Q: What surface of the target, a methyltransferase domain-containing protein from Streptomyces, does this minibinder cover?

Target: MNTETHTVETWNIYGAHQLARKLQLPELDRWDWGIPDTGPGIEALGDVKGLRVLDVGSGLGRHAAHLAALGAEVTAVDASPAQHQRALARYPDTPGLHLVCADAVAHLRDADPYDLIYSIGSMPYLNPDRLLPALANGLKPGGRLVFTALHTNSHGTGPSAEVTRRPEILRLPGTTEDHPVDMWVLTPQLWEGLLLQHGLTMDSVTAIDSPKPDNHLSYRLYAGRRPQHVPSGPRISAPPPPNTALGST

Starting binder: NIDEIFEFLMSIDDREEALDYVEDMLETAQEELEDAEDNGDDDDEIDEIKFMIKELFDLEEFFIFYVNH

The two are predicted to dock like this:
Amino acid sequence: MNTETHTVETWNIYGAHQLARKLQLPELDRWDWGIPDTGPGIEALGDVKGLRVLDVGSGLGRHAAHLAALGAEVTAVDASPAQHQRALARYPDTPGLHLVCADAVAHLRDADPYDLIYSIGSMPYLNPDRLLPALANGLKPGGRLVFTALHTNSHGTGPSAEVTRRPEILRLPGTTEDHPVDMWVLTPQLWEGLLLQHGLTMDSVTAIDSPKPDNHLSYRLYAGRRPQHVPSGPRISAPPPPNTALGST
Amino acid sequence: NIDEIFEFLMSIDDREEALDYVEDMLETAQEELEDAEDNGDDDDEIDEIKFMIKELFDLEEFFIFYVNH
Repeated sequence: MNTETHTVETWNIYGAHQLARKLQLPELDRWDWGIPDTGPGIEALGDVKGLRVLDVGSGLGRHAAHLAALGAEVTAVDASPAQHQRALARYPDTPGLHLVCADAVAHLRDADPYDLIYSIGSMPYLNPDRLLPALANGLKPGGRLVFTALHTNSHGTGPSAEVTRRPEILRLPGTTEDHPVDMWVLTPQLWEGLLLQHGLTMDSVTAIDSPKPDNHLSYRLYAGRRPQHVPSGPRISAPPPPNTALGST
Repeated sequence: NIDEIFEFLMSIDDREEALDYVEDMLETAQEELEDAEDNGDDDDEIDEIKFMIKELFDLEEFFIFYVNH
């Protein structure tokens, strides 16, 4: 079952609403990972100058535009036509920024591999059984995957006990209807297992907690990679390089 | 101040009502910005309004995407 279709429809409704409002949002001043002005900054990506970079679930594109200004060659992919139109309206002629309206898995199948793939909060809305093989194949050997994902919502509801689709409801501005999304809200251990299952390693996990009083919202920032020495066949049961195992997360 | 706005919005049981409040605040801030720019107000005043728009937008997205559970 394609659980992402109604999620994309919900994001498209959100995008259409935002496009009609024409808000004058400032450019991204400080890099964040989904909780504004909180957590690690751009140092989590390292030096991006000259890299081929993919933003998965890019929305309006402010993060991707920020990296393009630092000299990266950034492709920003979003499956929502309305989100794509928002981004085109905001960034019609931005050097180093390439806006794509596509399913991320389909895009990765056809794209040359990337040095870096990142995602700000969007990974929980994508089926990891579809997405992670595409990400692994879409990274160059030694390429990095850095993403944030919801761990605990503002009410203190934590992750699912296993890798499973969690149906959720969004209430969108300008409507009185509930809008469905599917989420994968997973522990770091479950994300690590999924990455390892698809030939990726997890280098670190960092908690990013809301600074607001009495608020339980918490993200996890995952830094992983495709090993530099990627197995090409049966002979590649050679031992991994030193320190390819995850740190003590 | 934005922390007081956040606490007020979190006290509202009806998520639709909380979203309506933040949308109204955002529309008001956008209108204030347009007026300030049209009147040629100084940069400090314009920057304060832009900051409030950013803070209110971030609050709206917070209520849409992270409070719905």

A: It covers a helix bearing Tyr14 and Arg21, the loop after it, and patches around Ser154, Arg171 and Tyr219. All structures and binding effects here come from computer models, not measurements. Mutated residues are always the binder's, and the partners they touch are the target's.

Q: What about tyrosine in place of Phe6, alanine in place of Glu31 and histidine in place of Tyr66?

A: Phe6 rests on Lys212, Glu31 has no steady partner, and Tyr66 lies against Leu217 and hydrogen-bonds to Ser154 and Tyr219. The candidate is a predicted gain and becomes the working design. Tyr6's hydroxyl reaches Asn215, while His66 keeps the old contacts and adds a backbone bond to Ser154. Either could help.

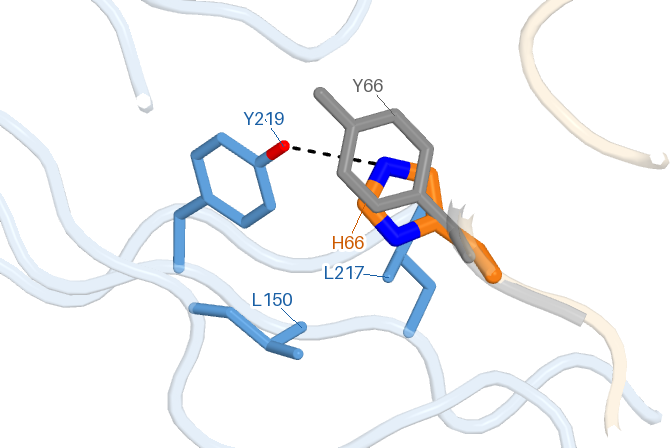
Histidine in place of Tyr66, with the old side chain gray, the new one orange, and target residues Leu150, Leu217 and Tyr219 blue. Throughout, dashed lines are the polar contacts of just the one model drawn; the text counts only contacts that most of the models share.

Q: Isoleucine in place of Glu55, and valine in place of Phe65?

A: Glu55 sits near the target's like-charged Asp37; Phe65 nestles against Trp11, Tyr14 and Leu170. The predicted loss is large. Ile55 touches nothing steadily, and valine, probably too short for this hydrophobic pocket, only grazes it.

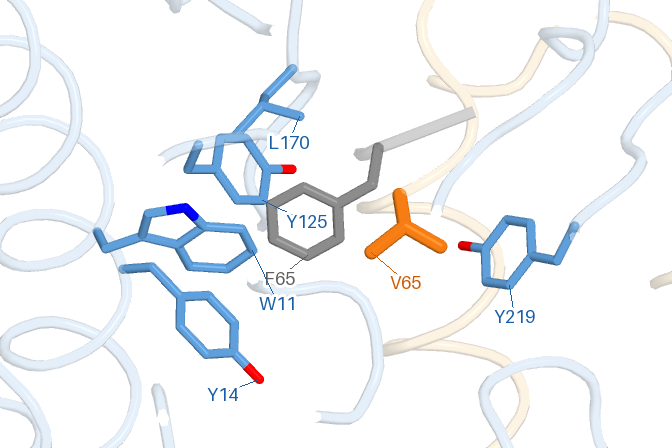
Valine in place of Phe65, beside Trp11, Tyr14 and Leu170.

Q: Tyrosine in place of Leu33 and Phe62, with aspartate in place of Glu37?

A: Leu33 contacts Gln24, which Glu37 brushes; Phe62 covers Ser154, Asn215 and Leu217. The candidate scores level with the working design and is set aside. Both tyrosines preserve the packing, Asp37 loses touch, and Tyr62's new hydrogen bond to Asn215 brings no evident benefit.

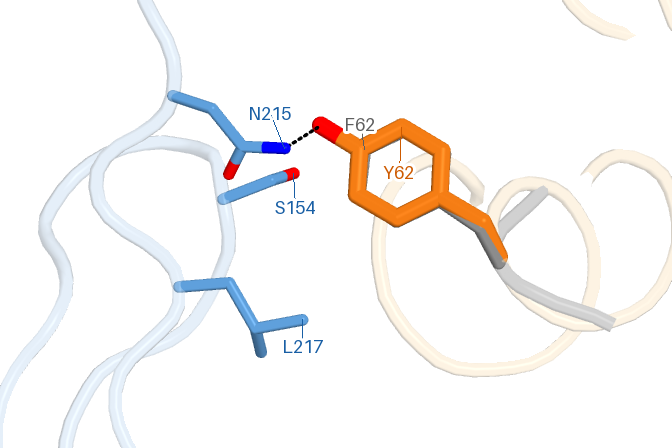
Tyrosine in place of Phe62, near Ser154, Asn215 and Leu217.

Q: Glutamine in place of Glu34, isoleucine in place of Lys50 and tryptophan in place of Phe65?

A: Glu34 skims Gln24, Lys50 skims Pro26, and Phe65 fills its pocket. This is a poorer predicted binder. Ile50 settles on Pro26, but Trp65 moves to Tyr125 and the binder's His66 loses its bond to Tyr219. The larger ring may not fit.

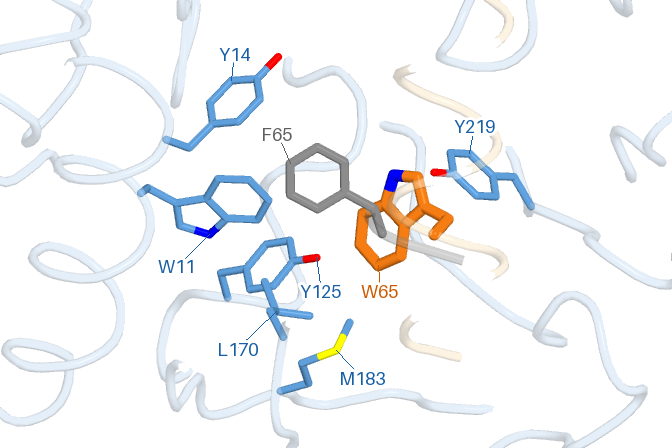
Tryptophan in place of Phe65, among Trp11, Tyr14, Tyr125 and Leu170.

Q: Glutamine in place of Glu55, aspartate in place of Glu60 and phenylalanine in place of His66?

A: Glu55 neighbors the target's Asp37, Glu60 forms a salt bridge with Arg21, and His66 bonds to Ser154 and Tyr219. The set is computed to be strongly unfavorable. Asp60 keeps the bridge, but the binder shifts, perhaps because phenylalanine's ring cannot hydrogen-bond to Tyr219.

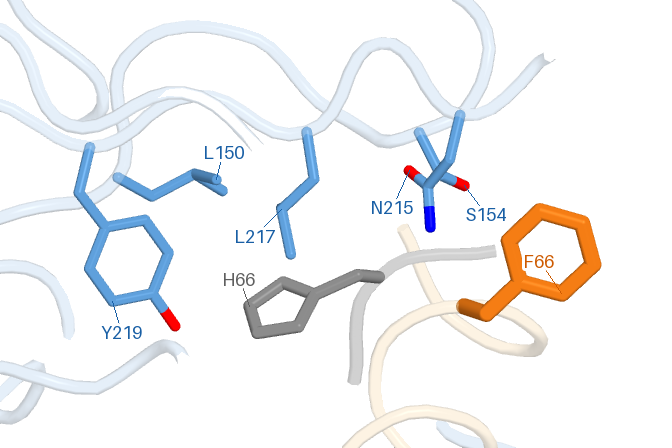
Phenylalanine in place of His66, near Ser154, Asn215 and Tyr219.

Q: Methionine in place of Glu23, tyrosine in place of Leu26 and arginine in place of Glu37?

A: Glu23 bonds to His17, Leu26 leans on Leu23, and Glu37 brushes Gln24. Predicted binding is essentially unchanged, so none is kept. Met23 meets Pro173 and Gly174, Tyr26 stays on Leu23, and Arg37 bonds to Gln24, possibly offsetting the lost His17 bond.

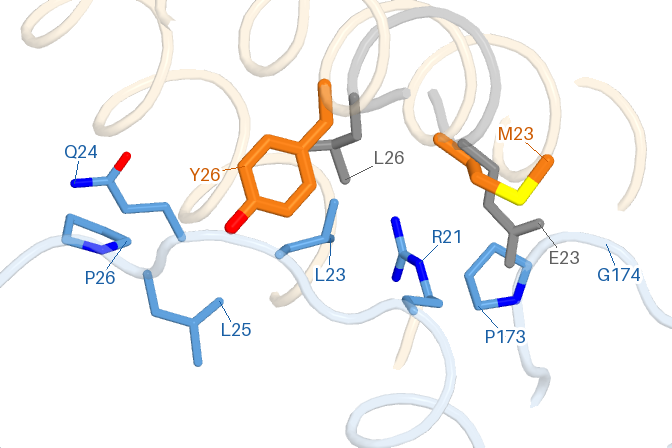
Methionine in place of Glu23 and tyrosine in place of Leu26, with the target's Leu23, Pro173 and Gly174.

Q: Glutamine in place of Tyr6, with tyrosine in place of Leu26?

A: Tyr6 touches Lys212 and Asn215; Leu26 touches Leu23. The pair scores far below the working design. Gln6 bonds to Lys212 but loses Asn215, and Tyr26 adds contact with Arg21. Since Tyr26 was tolerated before, losing the ring at position 6 is the likelier cause.

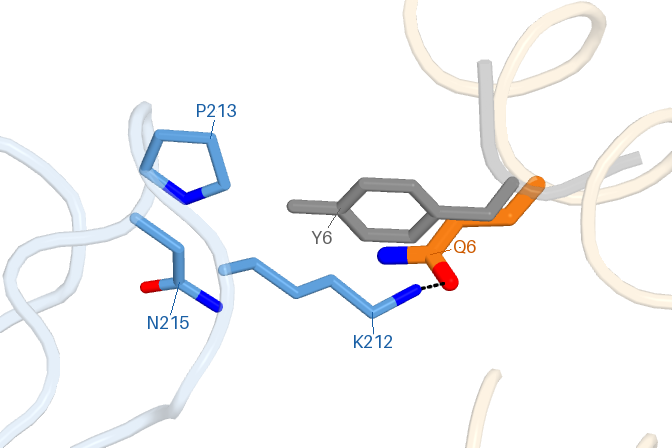
Glutamine in place of Tyr6, near Lys212 and Asn215.

Q: Aspartate in place of Glu23, leucine in place of His66 and threonine in place of Asn68?

A: Glu23 bonds to His17, His66 to Ser154 and Tyr219, and Asn68 grazes His155. A predicted loss follows. Asp23 gains a bridge to Arg21 and Thr68 remains peripheral, while Leu66 merely rests on Ser154, again suggesting that position needs hydrogen bonding.

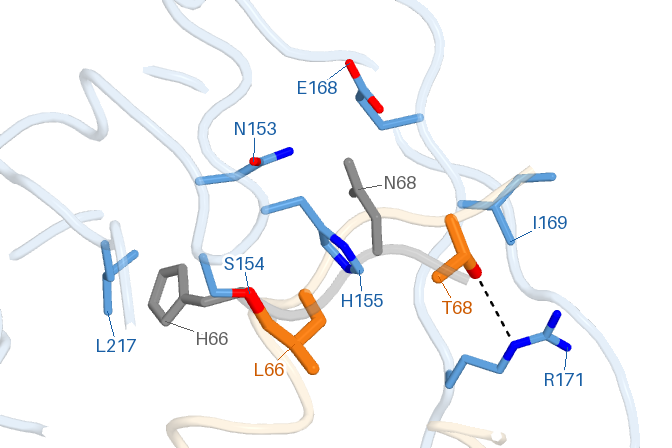
Leucine in place of His66 and threonine in place of Asn68, near Ser154 and His155.

Q: Glutamine in place of Glu37, and proline in place of Asn68?

A: The old residues lightly touch Gln24 and His155, respectively. The pair is computed to be favorable and joins the working design. Gln37 hydrogen-bonds to Gln24, and Pro68 fits against Asn153 and His155, where its rigid ring may steady the binder's tail.

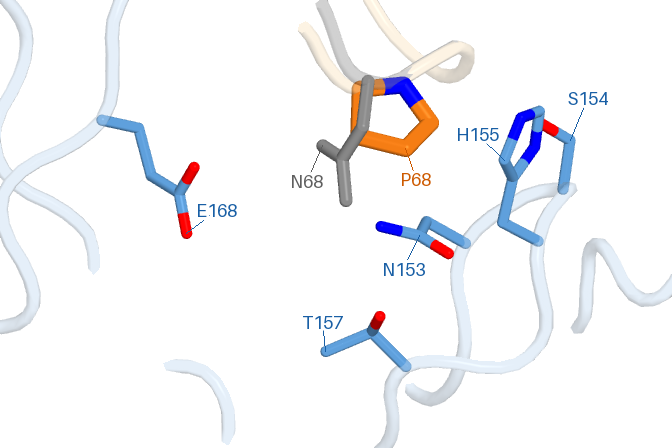
Proline in place of Asn68, beside Asn153 and His155.

Q: Glutamate in place of Gln30, arginine in place of Gln37 and tyrosine in place of Ile64?

A: Both glutamines bond to Gln24, and Ile64 sits against Tyr14 and Pro173. This is a much poorer predicted binder. Arg37 keeps its bond, but Glu30, lacking an amide donor, loses the one to Gln24's backbone. Tyr64 leaves Tyr14 for Arg171 and Leu172. Either change could hurt.

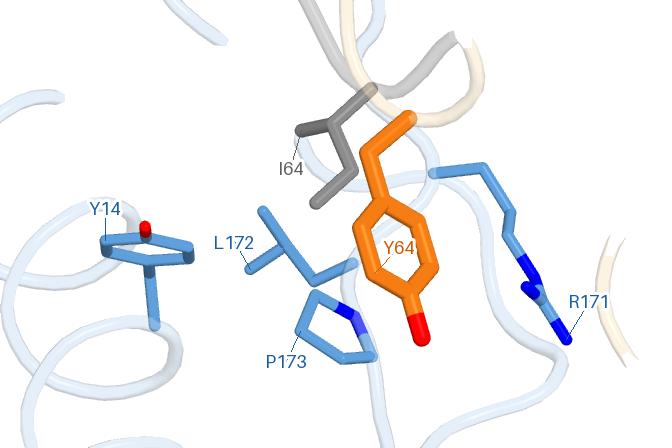
Tyrosine in place of Ile64, with Tyr14, Arg171, Leu172 and Pro173.

Q: Glutamate in place of Lys54 and Pro68, with alanine in place of Glu60?

A: Lys54 pairs with the target's Asp37, Glu60 with Arg21, and Pro68 touches Asn153 and His155. The result is a large predicted loss. Glu54 switches to Arg62, Glu68 bonds to His155, and Ala60 loses contact. The new links apparently cannot replace the original bridges and proline packing.

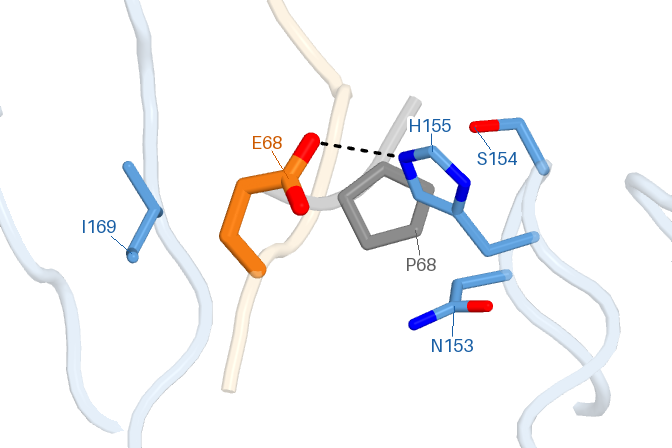
Glutamate in place of Pro68, near Asn153 and His155.

Q: Aspartate in place of Glu16, arginine in place of Lys50 and glutamine in place of Glu61?

A: Glu16 bridges to Arg171, Lys50 skims Gln24, and Glu61 bonds to Tyr14. These are computed to be neutral and are dropped. The bridge and bond both survive and Arg50 stays marginal, which probably explains the tie.

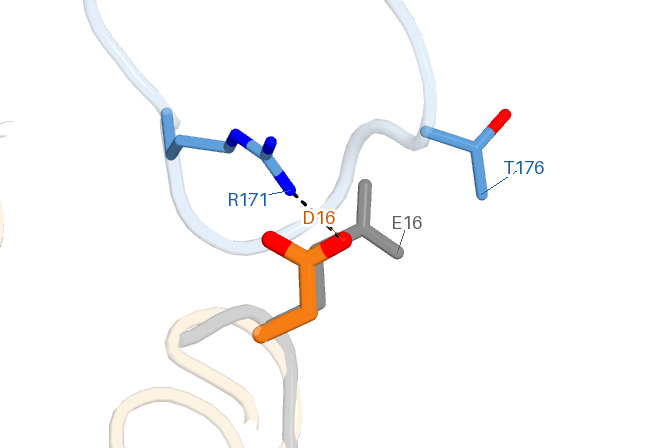
Aspartate in place of Glu16, beside Arg171 and Thr176.

Q: Arginine in place of Gln37, with glutamine in place of Glu61?

A: Gln37 bonds to Gln24, and Glu61 to Tyr14. The candidate scores below the working design. Arg37 holds its bond, but Gln61 now only brushes Tyr14, and the binder's Glu16 loses its bridge. Each mutation appeared in a neutral candidate, so context seems to matter.

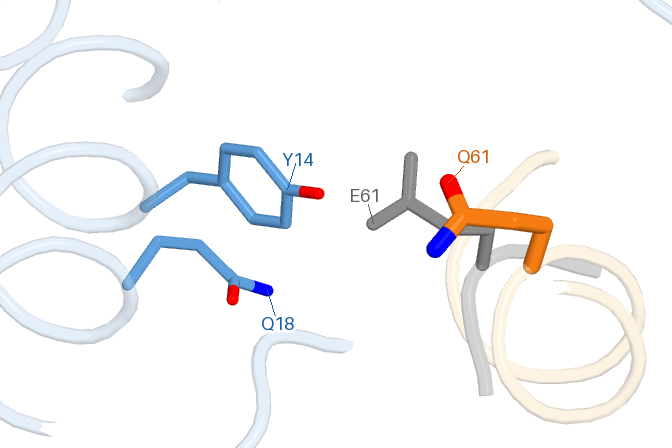
Glutamine in place of Glu61, near Tyr14 and Gln18.

Q: Tyrosine in place of Glu16, valine in place of Phe57 and tryptophan in place of His66?

A: Glu16 pairs with Arg171, Phe57 covers Leu23 and Leu25, and His66 bonds to Ser154 and Tyr219. They are computed to be highly unfavorable. The binder shifts: Tyr16 gains bonds around Asp178, but Val57 loses Leu23 and Trp66 leaves its site, plausibly through excess bulk.

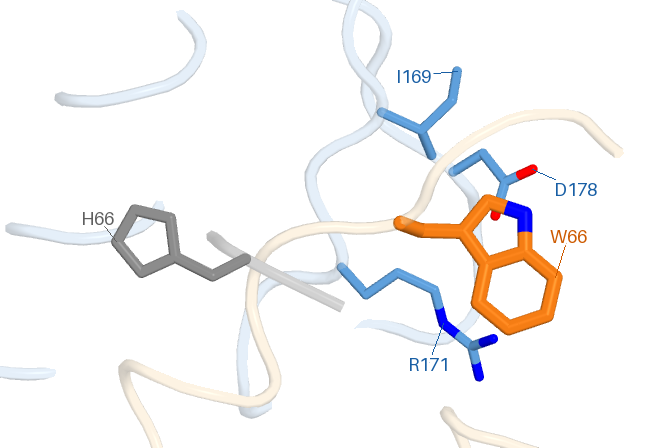
Tryptophan in place of His66, near Ile169 and Arg171, with the old binder overlaid on the new pose.

Q: Lysine in place of Glu23, and leucine in place of Phe57?

A: Glu23 currently bonds to Gly174's backbone; Phe57 covers the two leucines. Predicted binding suffers a large loss. No reliable placement emerges, so contacts cannot explain it, though a positive charge near Arg21 or the missing ring might.

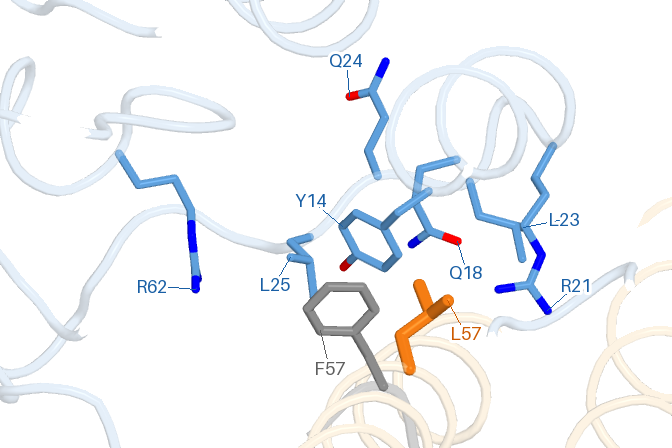
Leucine in place of Phe57, with Arg21, Leu23 and Leu25.

Q: Glutamine in place of Glu60, isoleucine in place of Phe62 and aspartate in place of Phe65?

A: Glu60 bridges to Arg21, Phe62 lies on Ser154, Asn215 and Leu217, and Phe65 occupies the Tyr14 pocket. The trio makes a poorer predicted binder. Gln60 retains a hydrogen bond, Ile62 moves to Lys212, and Asp65 turns to Ser154 and His155. Lost aromatic packing is a likely cost.

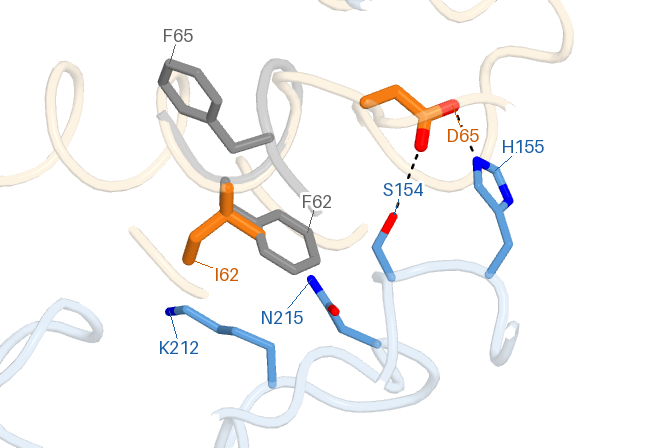
Aspartate in place of Phe65 and isoleucine in place of Phe62, near Ser154, His155 and Lys212, with the old binder overlaid.

Q: Aspartate in place of Glu61, and threonine in place of Ile64?

A: Both old residues touch Tyr14, and Ile64 also meets Pro173. The candidate scores about even and is not adopted. Asp61 keeps the Tyr14 bond and Thr64 contacts Leu172 and Pro173, suggesting shorter side chains suffice here.

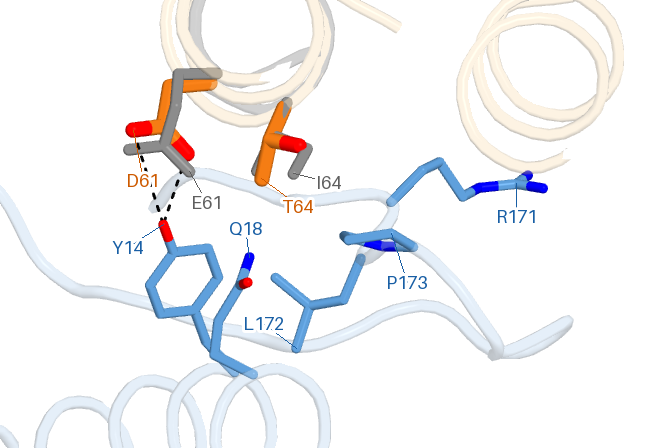
Threonine in place of Ile64 and aspartate in place of Glu61, near Tyr14, Leu172 and Pro173.

Q: Valine in place of Ala18 and Leu33, with glutamine in place of His69?

A: Ala18 has no steady partner, Leu33 touches Gln24, and His69 rests on Arg171. This is a better predicted binder, and all three are kept. Val18 makes no steady contact, Val33 stays on Gln24, and Gln69 only skims the target. Their contacts leave the gain unexplained, though the binder's Glu23 now bridges to Arg21.

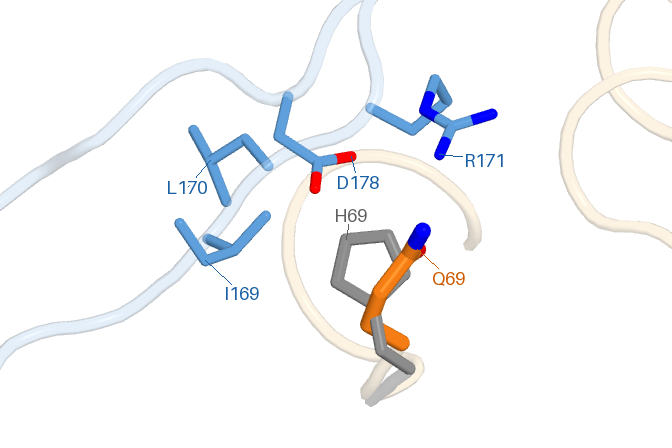
Glutamine in place of His69, near Ile169, Arg171 and Asp178.

Q: Which design is best overall, and what does this target want?

A: That last candidate, which scores far above the start with a confidently modelled interface: NIDEIYEFLMSIDDREEVLDYVEDMLETAQAEVEDAQDNGDDDDEIDEIKFMIKELFDLEEFFIFHVPQ

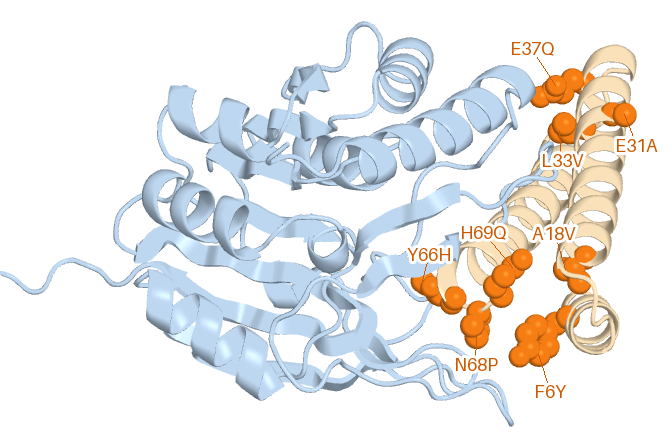
The final complex, target pale blue and binder pale orange, with side chains that differ from the start as orange spheres.

A: The predictions favor aromatic rings at binder positions 6, 57, 62 and 65, especially phenylalanine at 65 against Trp11, Tyr14 and Leu170. Position 66 suits a ring that hydrogen-bonds to Tyr219, such as histidine. They also favor acids at 16 and 60 facing Arg171 and Arg21, lysine at 54 facing the target's Asp37, glutamines at 30 and 37 for Gln24, and proline at 68. They argue against shrinking the aromatics, tryptophan at 65 or 66, and nonpolar side chains at 66. Because mutations came in groups, each single-position preference remains an inference.